# Nanobody variants against a Cytophagia phosphoribosylanthranilate isomerase

The target was phosphoribosylanthranilate isomerase from Cytophagia, and the sequence used may represent a single domain of the protein.

Target sequence: MPIVLEEIMMLKTRVKVSAIDNLSDARYCAGMGVDWLGFALHNMPLDKYKEIRNWLSGVEVVAELSGVSADQMKEIVQNYAPDWIEVDSRAQLPRLLELDIPKMMRVNIDTDNLPALFATAAPYVNYFLLVADSPDSLLGMEAQIETWAAQYPVILGLELPEEDLEEWVEQSSIQGIGLTAGQEDRPGFRDFTDLMSILEKLETE

Starting nanobody (VHH): QLQLVESGGGLVQAGGSMRLSCAASRNADINMMGWHRQAPGKQRELVAKIFRTVGAYADSVKGRFTISRDNTKNTVYLQMNSLKVEDTAVYYCAAQLRRSSGLYWGQGTQVTVSS

Here is the predicted structure of the unmutated complex.
Amino acid sequence: MPIVLEEIMMLKTRVKVSAIDNLSDARYCAGMGVDWLGFALHNMPLDKYKEIRNWLSGVEVVAELSGVSADQMKEIVQNYAPDWIEVDSRAQLPRLLELDIPKMMRVNIDTDNLPALFATAAPYVNYFLLVADSPDSLLGMEAQIETWAAQYPVILGLELPEEDLEEWVEQSSIQGIGLTAGQEDRPGFRDFTDLMSILEKLETE
Amino acid sequence: QLQLVESGGGLVQAGGSMRLSCAASRNADINMMGWHRQAPGKQRELVAKIFRTVGAYADSVKGRFTISRDNTKNTVYLQMNSLKVEDTAVYYCAAQLRRSSGLYWGQGTQVTVSS
């Protein structure tokens, strides 16, 4: 009989967790079966990153480089060797082609002419991480998000109500969801306990 | 292990057309498939990729090339029309798995466009 390994938990959809800044959170997410861990590597000392990275397996690292110049992105990729980069500027994408690294593009749902942004950026990126400044930006947008997700590889990085989570995972064309480790114990922000609750609801069986 | 096999390359005159094919040994866990090319002395560049039924194209080929996929045969195609001498390159099939950053590559097929 082959041994059934006590494996990393299987989640109902692919999950990216943003804003990881410590080993404990990174290991918890990896153990839960999260697919991507996001780090703001331009803000993290290399030694700290190497310590965290050495304890991770079964998960891919995303360098979250919003607001970073293309030259600095190239330096970070060279020195930190992430598995992915996440960018937020369509204009920078042609300059990043020489980086043979998979890319996510962070896109705000309120962006003007979003269909054109998707169409023109798609050749450069592997996923679009669709976000909003406020959970209220989702209201009335469900059909439109499904239309986009049916055409483009969209990870839904909005803070979904837990009651709606299963419907999005089971009944939409999204390629995954984005969550954040966030700041704990701050007004108006989810703490890590909320992230843990969401991941538990996404567990298979 | 996933294997990708290209076919359909060769010699064609400028203004002509050519169709490349790439067969995948299995379809499990493939998220996206596409074509890259490498001309002598240049870096490999994306030509086209397909997600589900929607293709995305490099600016240099938009309007001239069409990518399509036959899921029943695990095959992706690149229809190349209005070929130019600068389209001369080795064309590689690539596949991205759902849970991996890496690409699987075919062996490449030469396309030569003569004036």

Residues are numbered sequentially along each chain, without an antibody numbering scheme. All structures and outcomes here were computed, and none reflects a measured affinity.

The site spanned helices, strands and loops. In the starting model, the binder's CDR2 lay against target residues Ala122 to Val125 and Ala149 to Pro153, and also reached Ser173 and Gln175. CDR1 met target Asn126 and Pro153, while CDR3 faced a more charged patch of Arg14, Asp35, Glu60 and Trp84. Each mutant was made from, and compared with, the best design at that point, called the parent sequence.

## 1. Phe51Tyr/Val54Asn

The CDR2 mutant Phe51Tyr/Val54Asn scored above the starting design. Tyr51 kept the ring packing against target Gln151, Tyr152, Pro153 and Gln175, and its hydroxyl added a hydrogen bond to Gln175. Val54 had only rested against target Gln151, whereas the Asn54 amide hydrogen-bonded to that residue's backbone. Either new bond could have accounted for the gain, and this mutant alone could not separate them. Both edits were carried forward.

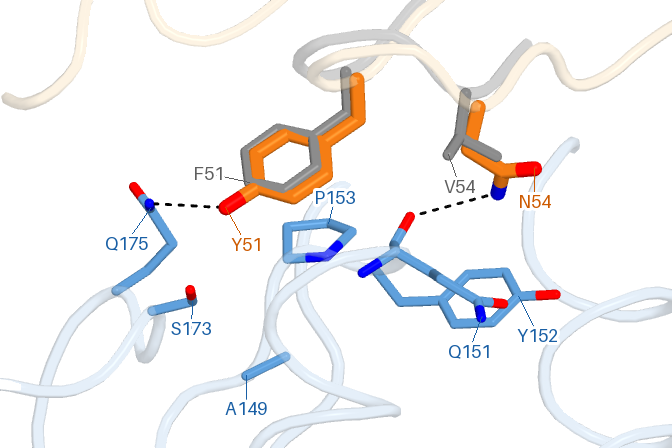
Phe51Tyr/Val54Asn, with old side chains in gray, new ones in orange and target residues, including Gln151, Tyr152, Pro153 and Gln175, in blue. Each close-up shows one of several predicted models, with close polar atoms joined by dashes; the discussion ignores those that don't recur across predictions.

## 2. Tyr51Phe

The reversion Tyr51Phe was predicted to be harmless, finishing about level with the parent sequence. Removing the hydroxyl cost the hydrogen bond to target Gln175 but left the ring's packing intact. That bond therefore seemed to be worth little, which pointed to Val54Asn as the main source of the previous gain. The parent sequence kept Tyr51.

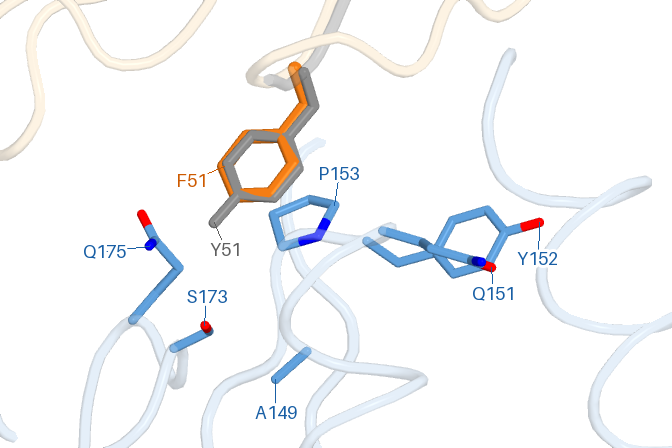
Tyr51Phe beside target Gln151, Tyr152, Pro153 and Gln175.

## 3. Arg52Pro/Arg99Gly

Arg52Pro/Arg99Gly came out far behind in the prediction. In the parent sequence, Arg52 of CDR2 lay against target Ala150 and hydrogen-bonded to the Ser173 backbone, while Arg99 of CDR3 touched target Arg14 and formed a salt bridge with Asp35. The mutant could not be placed reliably on the target. Neither new residue can replace arginine's bonds, and both may have altered loop shape, but their separate costs were unknown.

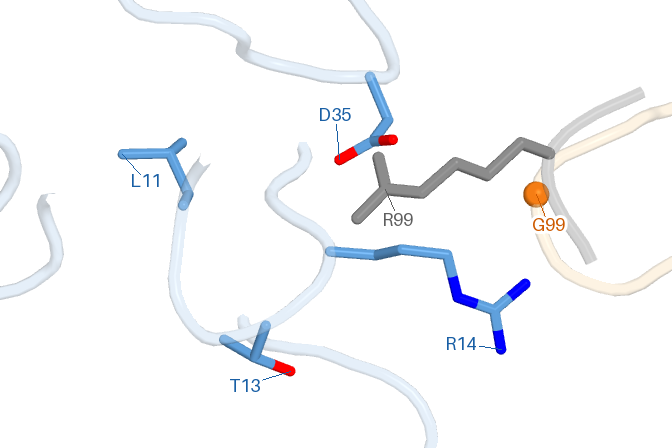
Arg99Gly near target Arg14 and Asp35, with the mutant overlaid on the earlier pose.

## 4. Leu103Ser

Leu103Ser, in CDR3, was predicted to strengthen binding. Neither side chain made a persistent contact with the target, so the changes appeared elsewhere. Binder Asn31 gained a hydrogen bond to the target's Asn126 backbone and packing against Tyr127. Binder Lys49 gained a bond to the target's Pro123 backbone, while the backbone of binder Arg98 lost its bond to target Arg14. An indirect effect on loop position was possible, though the contacts did not establish a cause. Ser103 joined the parent sequence.

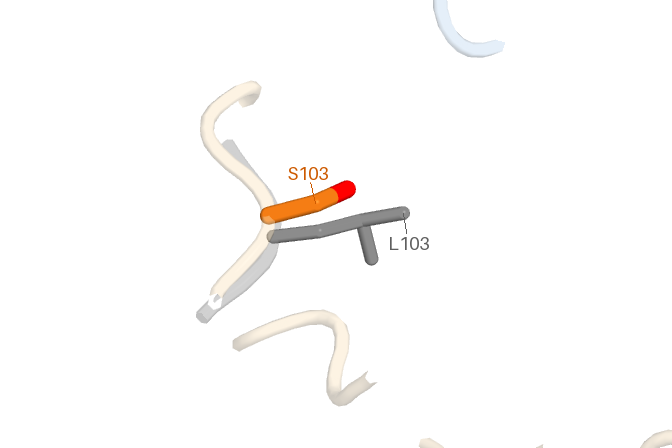
Leu103Ser, with no target residue near enough to be drawn.

## 5. Arg98Tyr/Arg99Glu

The CDR3 mutant Arg98Tyr/Arg99Glu was a much poorer predicted binder. Both arginines had lain against target Arg14 despite sharing its charge. The Arg98 backbone had also bonded to target Tyr127, and Arg99 had paired with target Asp35. No dependable arrangement emerged for the mutant. Placing glutamate near Asp35 may have turned attraction into repulsion, although the tyrosine could also have contributed.

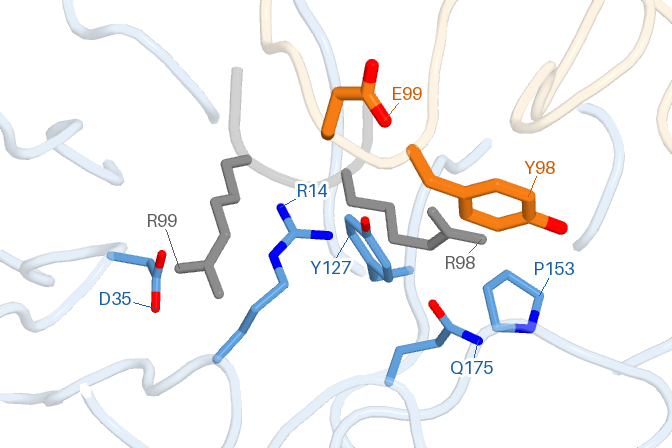
Arg98Tyr/Arg99Glu with target Arg14, Asp35 and Tyr127.

## 6. Lys49Val/Asn54Ile

Lys49Val/Asn54Ile, both in CDR2, scored far below the parent sequence. Lys49 had packed against target Pro123 and hydrogen-bonded to the backbone of Ala122, Pro123 and Val125, and Asn54 had bonded to the target's Gln151 backbone. The mutant's position on the target was uncertain. Exposed backbone carbonyls suit hydrogen-bond donors, and valine and isoleucine side chains offer none, a plausible reason for their joint cost.

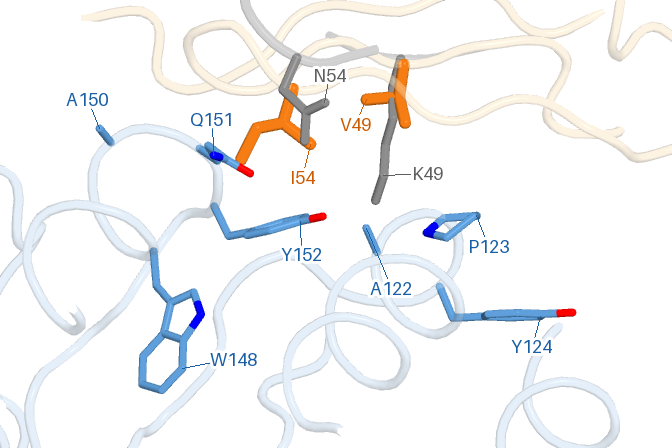
Lys49Val/Asn54Ile superimposed on the earlier pose, near target Ala122, Pro123 and Gln151.

## 7. Tyr51Ile

On its own, Tyr51Ile was predicted to be very harmful. The tyrosine had spread across target Gln151, Tyr152, Pro153 and Gln175, and with isoleucine there was no convincing model of the complex. Since phenylalanine had been tolerated, this surface appeared to need a broad, flat ring, for which a shorter, branched hydrophobic side chain was no substitute.

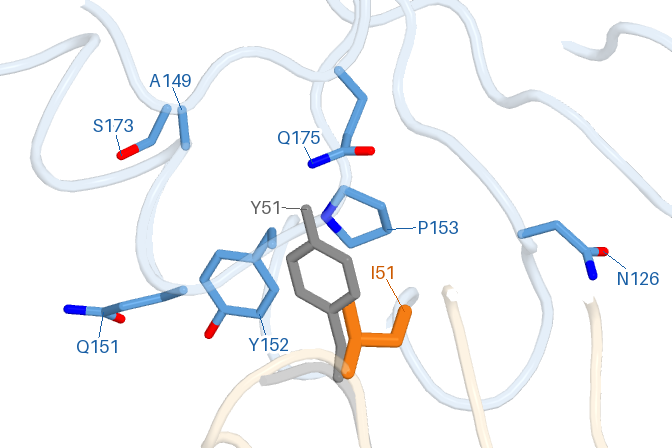
Tyr51Ile laid over the earlier pose, with target Gln151, Tyr152, Pro153 and Gln175.

## 8. Asn31Leu

The CDR1 edit Asn31Leu came out far ahead in the prediction. Leucine gave up asparagine's hydrogen bond to the target's Asn126 backbone, but it kept the contact with Tyr127 and extended its packing to Pro153 and Gln175. Binder Arg98 also gained a hydrogen bond to target Gln175. The tyrosine and proline rings offer nonpolar surface, and covering it probably outweighed the lost bond. Leu31 was carried forward.

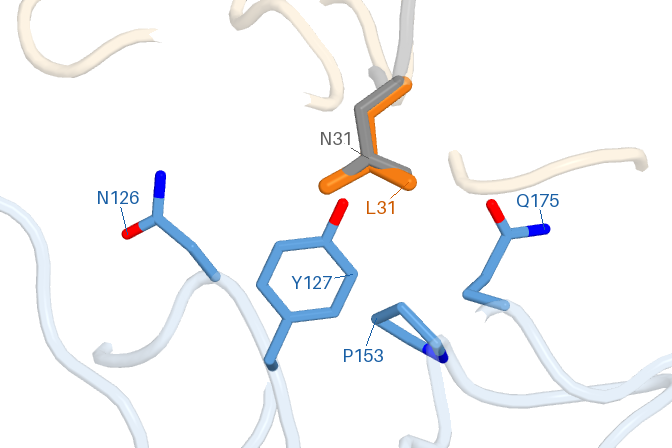
Asn31Leu among target Asn126, Tyr127, Pro153 and Gln175.

## 9. Lys49Ile/Ser101Lys

Lys49Ile/Ser101Lys was predicted to weaken binding greatly. The first edit removed the amine that bonded to the target backbone at Ala122 and Val125. The second replaced a small CDR3 residue that hydrogen-bonded to target Glu60 through both backbone and side chain, while fitting against Asp83, Trp84 and Pro102. The mutant's contacts could not be assigned with confidence. Lysine may have been too long for that spot despite the nearby acids, but the loss of Lys49 could equally have been responsible.

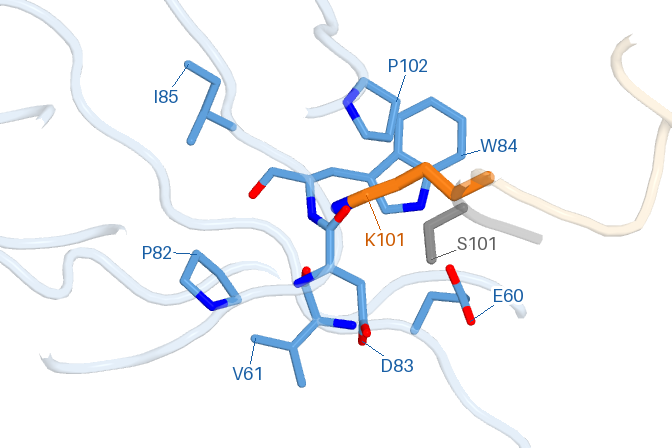
Ser101Lys placed on the earlier pose, near target Glu60, Asp83, Trp84 and Pro102.

## 10. Lys49His/Tyr51Val

With Lys49His/Tyr51Val, the design scored far below the parent sequence, and no reliable pose was found. Histidine is shorter than lysine and usually neutral, so it may not have maintained the bonds to target Ala122 and Val125. Valine removed the ring that covered target Gln151 to Pro153. Given the result for Tyr51Ile, that loss might have been enough, leaving the histidine's effect unresolved.

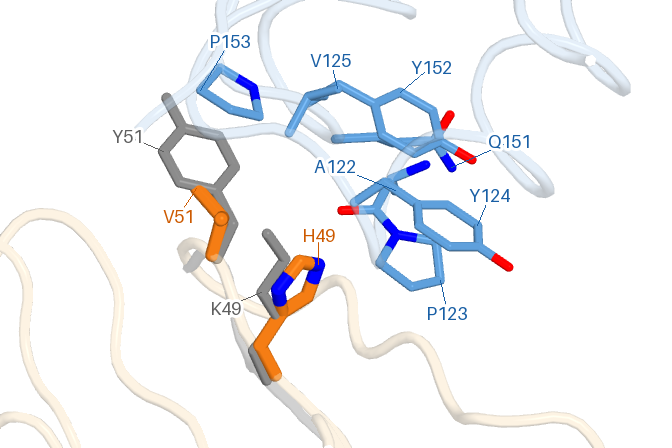
Lys49His/Tyr51Val overlaid on the earlier pose, with target Ala122, Pro123, Val125 and Tyr152.

## 11. Met32Asn/Tyr51Phe

Met32Asn/Tyr51Phe made a far poorer predicted binder. Met32 of CDR1 had rested against target Asn126, and the Tyr51 hydroxyl had bonded to target Gln175. The mutant had no well-defined placement. Because Tyr51Phe had been harmless earlier, suspicion fell on the shorter, polar Asn32. However, that edit was never tried alone, and the parent sequence had changed since mutant 2.

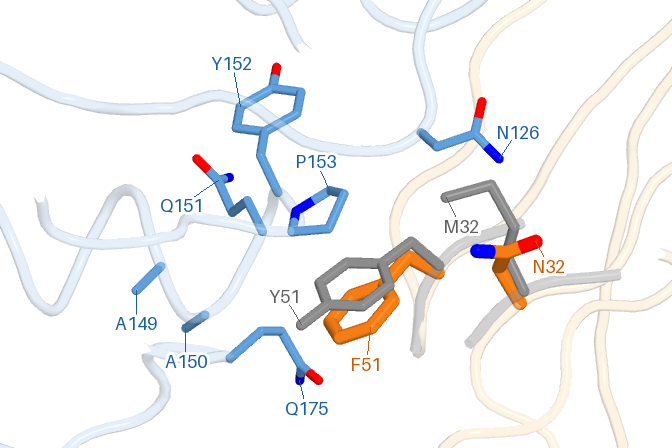
Met32Asn/Tyr51Phe set on the earlier pose, beside target Asn126, Pro153 and Gln175.

## 12. Arg52Leu

The single edit Arg52Leu fell far behind in the prediction. Arginine's hydrogen bond to the target's Ser173 backbone disappeared, leucine only grazed target Gln151, and the binder shifted. In the new pose, framework Leu46 met target Leu97, and binder Tyr51 contacted target Ala122 and bonded to the Gln151 backbone. In CDR1, Leu31 lost target Tyr127 and Gln175, and Met32 lost target Asn126. The long, polar arginine thus seemed to help hold the binder in an orientation that let CDR1 pack.

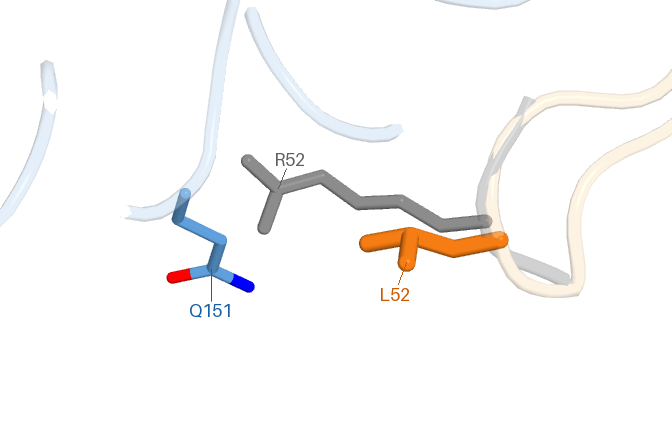
Arg52Leu near target Gln151, with the previous binder overlaid on the new pose.

## 13. Arg98Tyr

Arg98Tyr scored below the parent sequence. Tyrosine kept the packing against target Arg14 and the backbone hydrogen bond to Tyr127, and it removed the close approach of like charges. However, it only leaned on target Gln175, where arginine had made a hydrogen bond. Binder Leu31 also lost contact with target Pro153, while binder Arg52 gained a bond to the target's Ala149 backbone. The losses apparently outweighed that gain and any relief from repulsion.

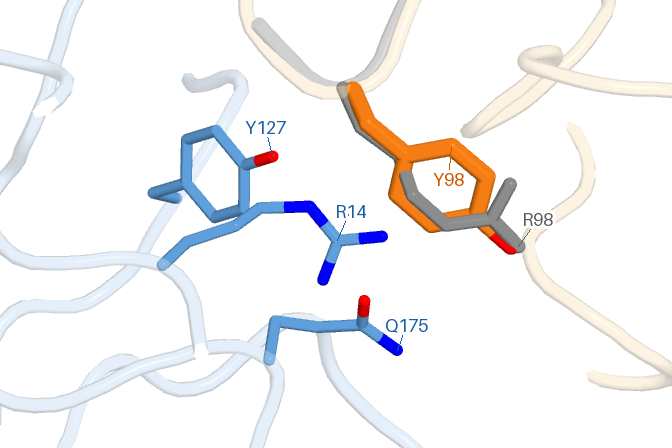
Arg98Tyr with target Arg14, Tyr127 and Gln175.

## 14. Leu31Arg

Leu31Arg was predicted to be very harmful. Leucine had nestled against target Tyr127, Pro153 and Gln175, whereas the arginine mutant yielded no trustworthy complex. A long, charged side chain was probably ill suited to this largely nonpolar patch, especially with target Arg14 nearby.

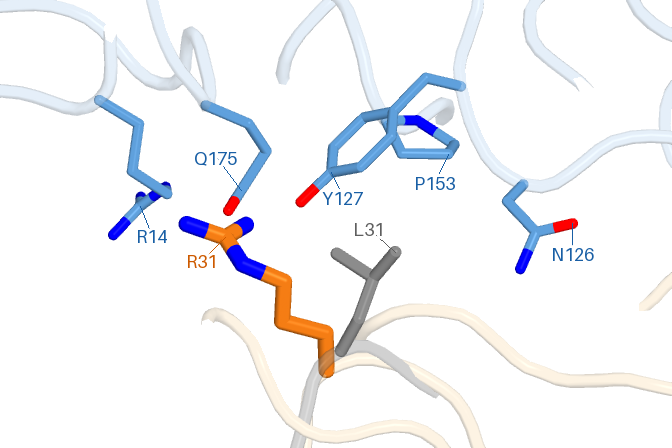
Leu31Arg superimposed on the earlier pose, near target Arg14, Tyr127, Pro153 and Gln175.

## 15. Asn54Asp

Asn54Asp was predicted to weaken binding sharply. Asparagine had packed against target Gln151 and bonded to its backbone, but aspartate made only glancing contact with Ala150 and Gln151. Binder Leu31 also lost its packing against target Pro153. The two side chains are nearly the same size, so the likely cause was chemical: aspartate lacks the amide donor and presents a negative charge to backbone oxygens.

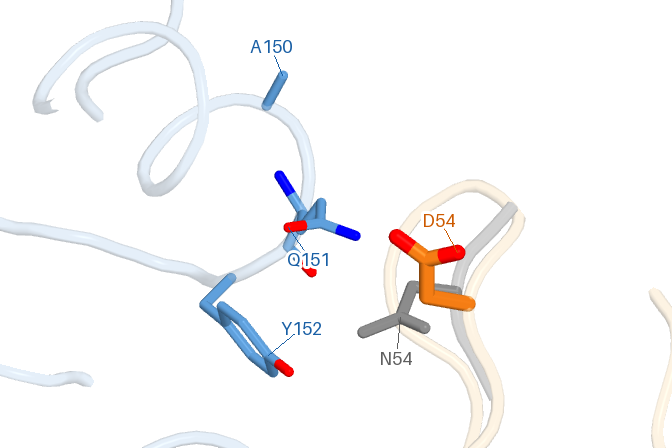
Asn54Asp beside target Ala150, Gln151 and Tyr152.

## 16. Lys49Phe/Ala56Phe

The CDR2 mutant Lys49Phe/Ala56Phe came out far behind the parent sequence in the prediction. Ala56 had sat against target Ala122 and Pro123, beside the backbone bonds made by Lys49. The mutant could not be positioned with any certainty. The large rings may have crowded this helical patch while also removing its hydrogen-bond partner, but the effects of the edits were not separated.

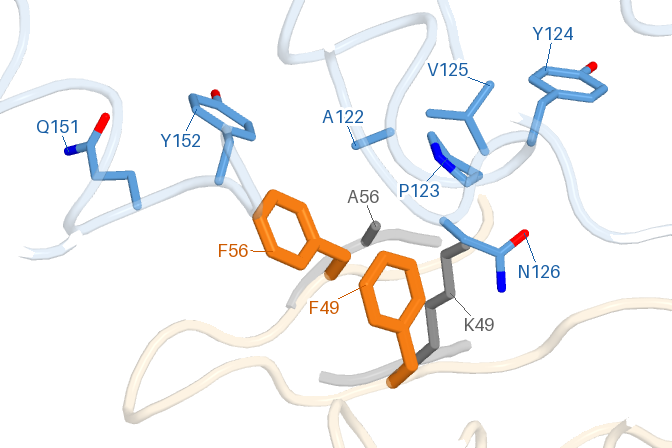
Lys49Phe/Ala56Phe with target Ala122, Pro123, Tyr124 and Val125.

## The final design and what the target favors

The best design was mutant 8, which carried Asn31Leu/Phe51Tyr/Val54Asn/Leu103Ser. It scored far above the start, and its interface was predicted with confidence.

Final sequence: QLQLVESGGGLVQAGGSMRLSCAASRNADILMMGWHRQAPGKQRELVAKIYRTNGAYADSVKGRFTISRDNTKNTVYLQMNSLKVEDTAVYYCAAQLRRSSGSYWGQGTQVTVSS

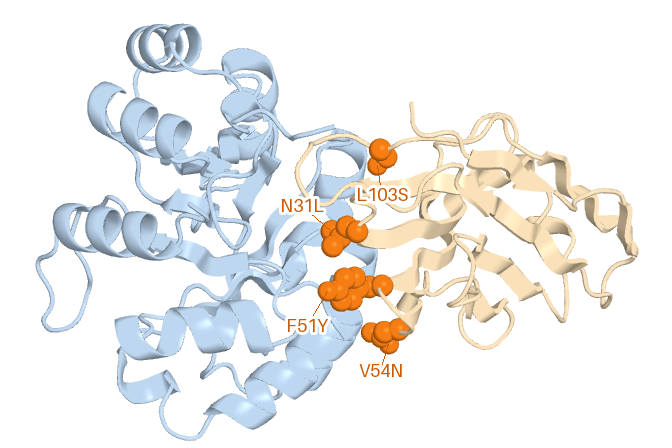
The final complex, with the target in pale blue, the binder in pale orange and side chains that differ from the start as orange spheres.

The predictions favored a binder that combined nonpolar packing around target Pro153 with hydrogen bonds to the target's backbone. For packing, binder position 31 did best with leucine, well ahead of asparagine or arginine. Position 51 called for an aromatic ring, with tyrosine and phenylalanine about equal when compared directly. For backbone bonding, the predictions preferred the donors Arg52, facing target Ser173, and Asn54, facing target Gln151. Binder Lys49 appeared to serve the same role at target Ala122 and Val125, although it was only ever replaced alongside another residue.

In CDR3, Arg98 was favored over tyrosine despite its closeness to target Arg14. Paired edits gave weaker support for keeping binder Arg99 opposite target Asp35, the small, polar Ser101 at target Glu60, Met32 against target Asn126 and the compact Ala56 against target Pro123. Serine was preferred to leucine at binder position 103, away from direct contact. The predictions argued most clearly against a positive charge at position 31, a branched aliphatic residue at 51, and hydrophobic or acidic replacements for the CDR2 hydrogen-bond donors.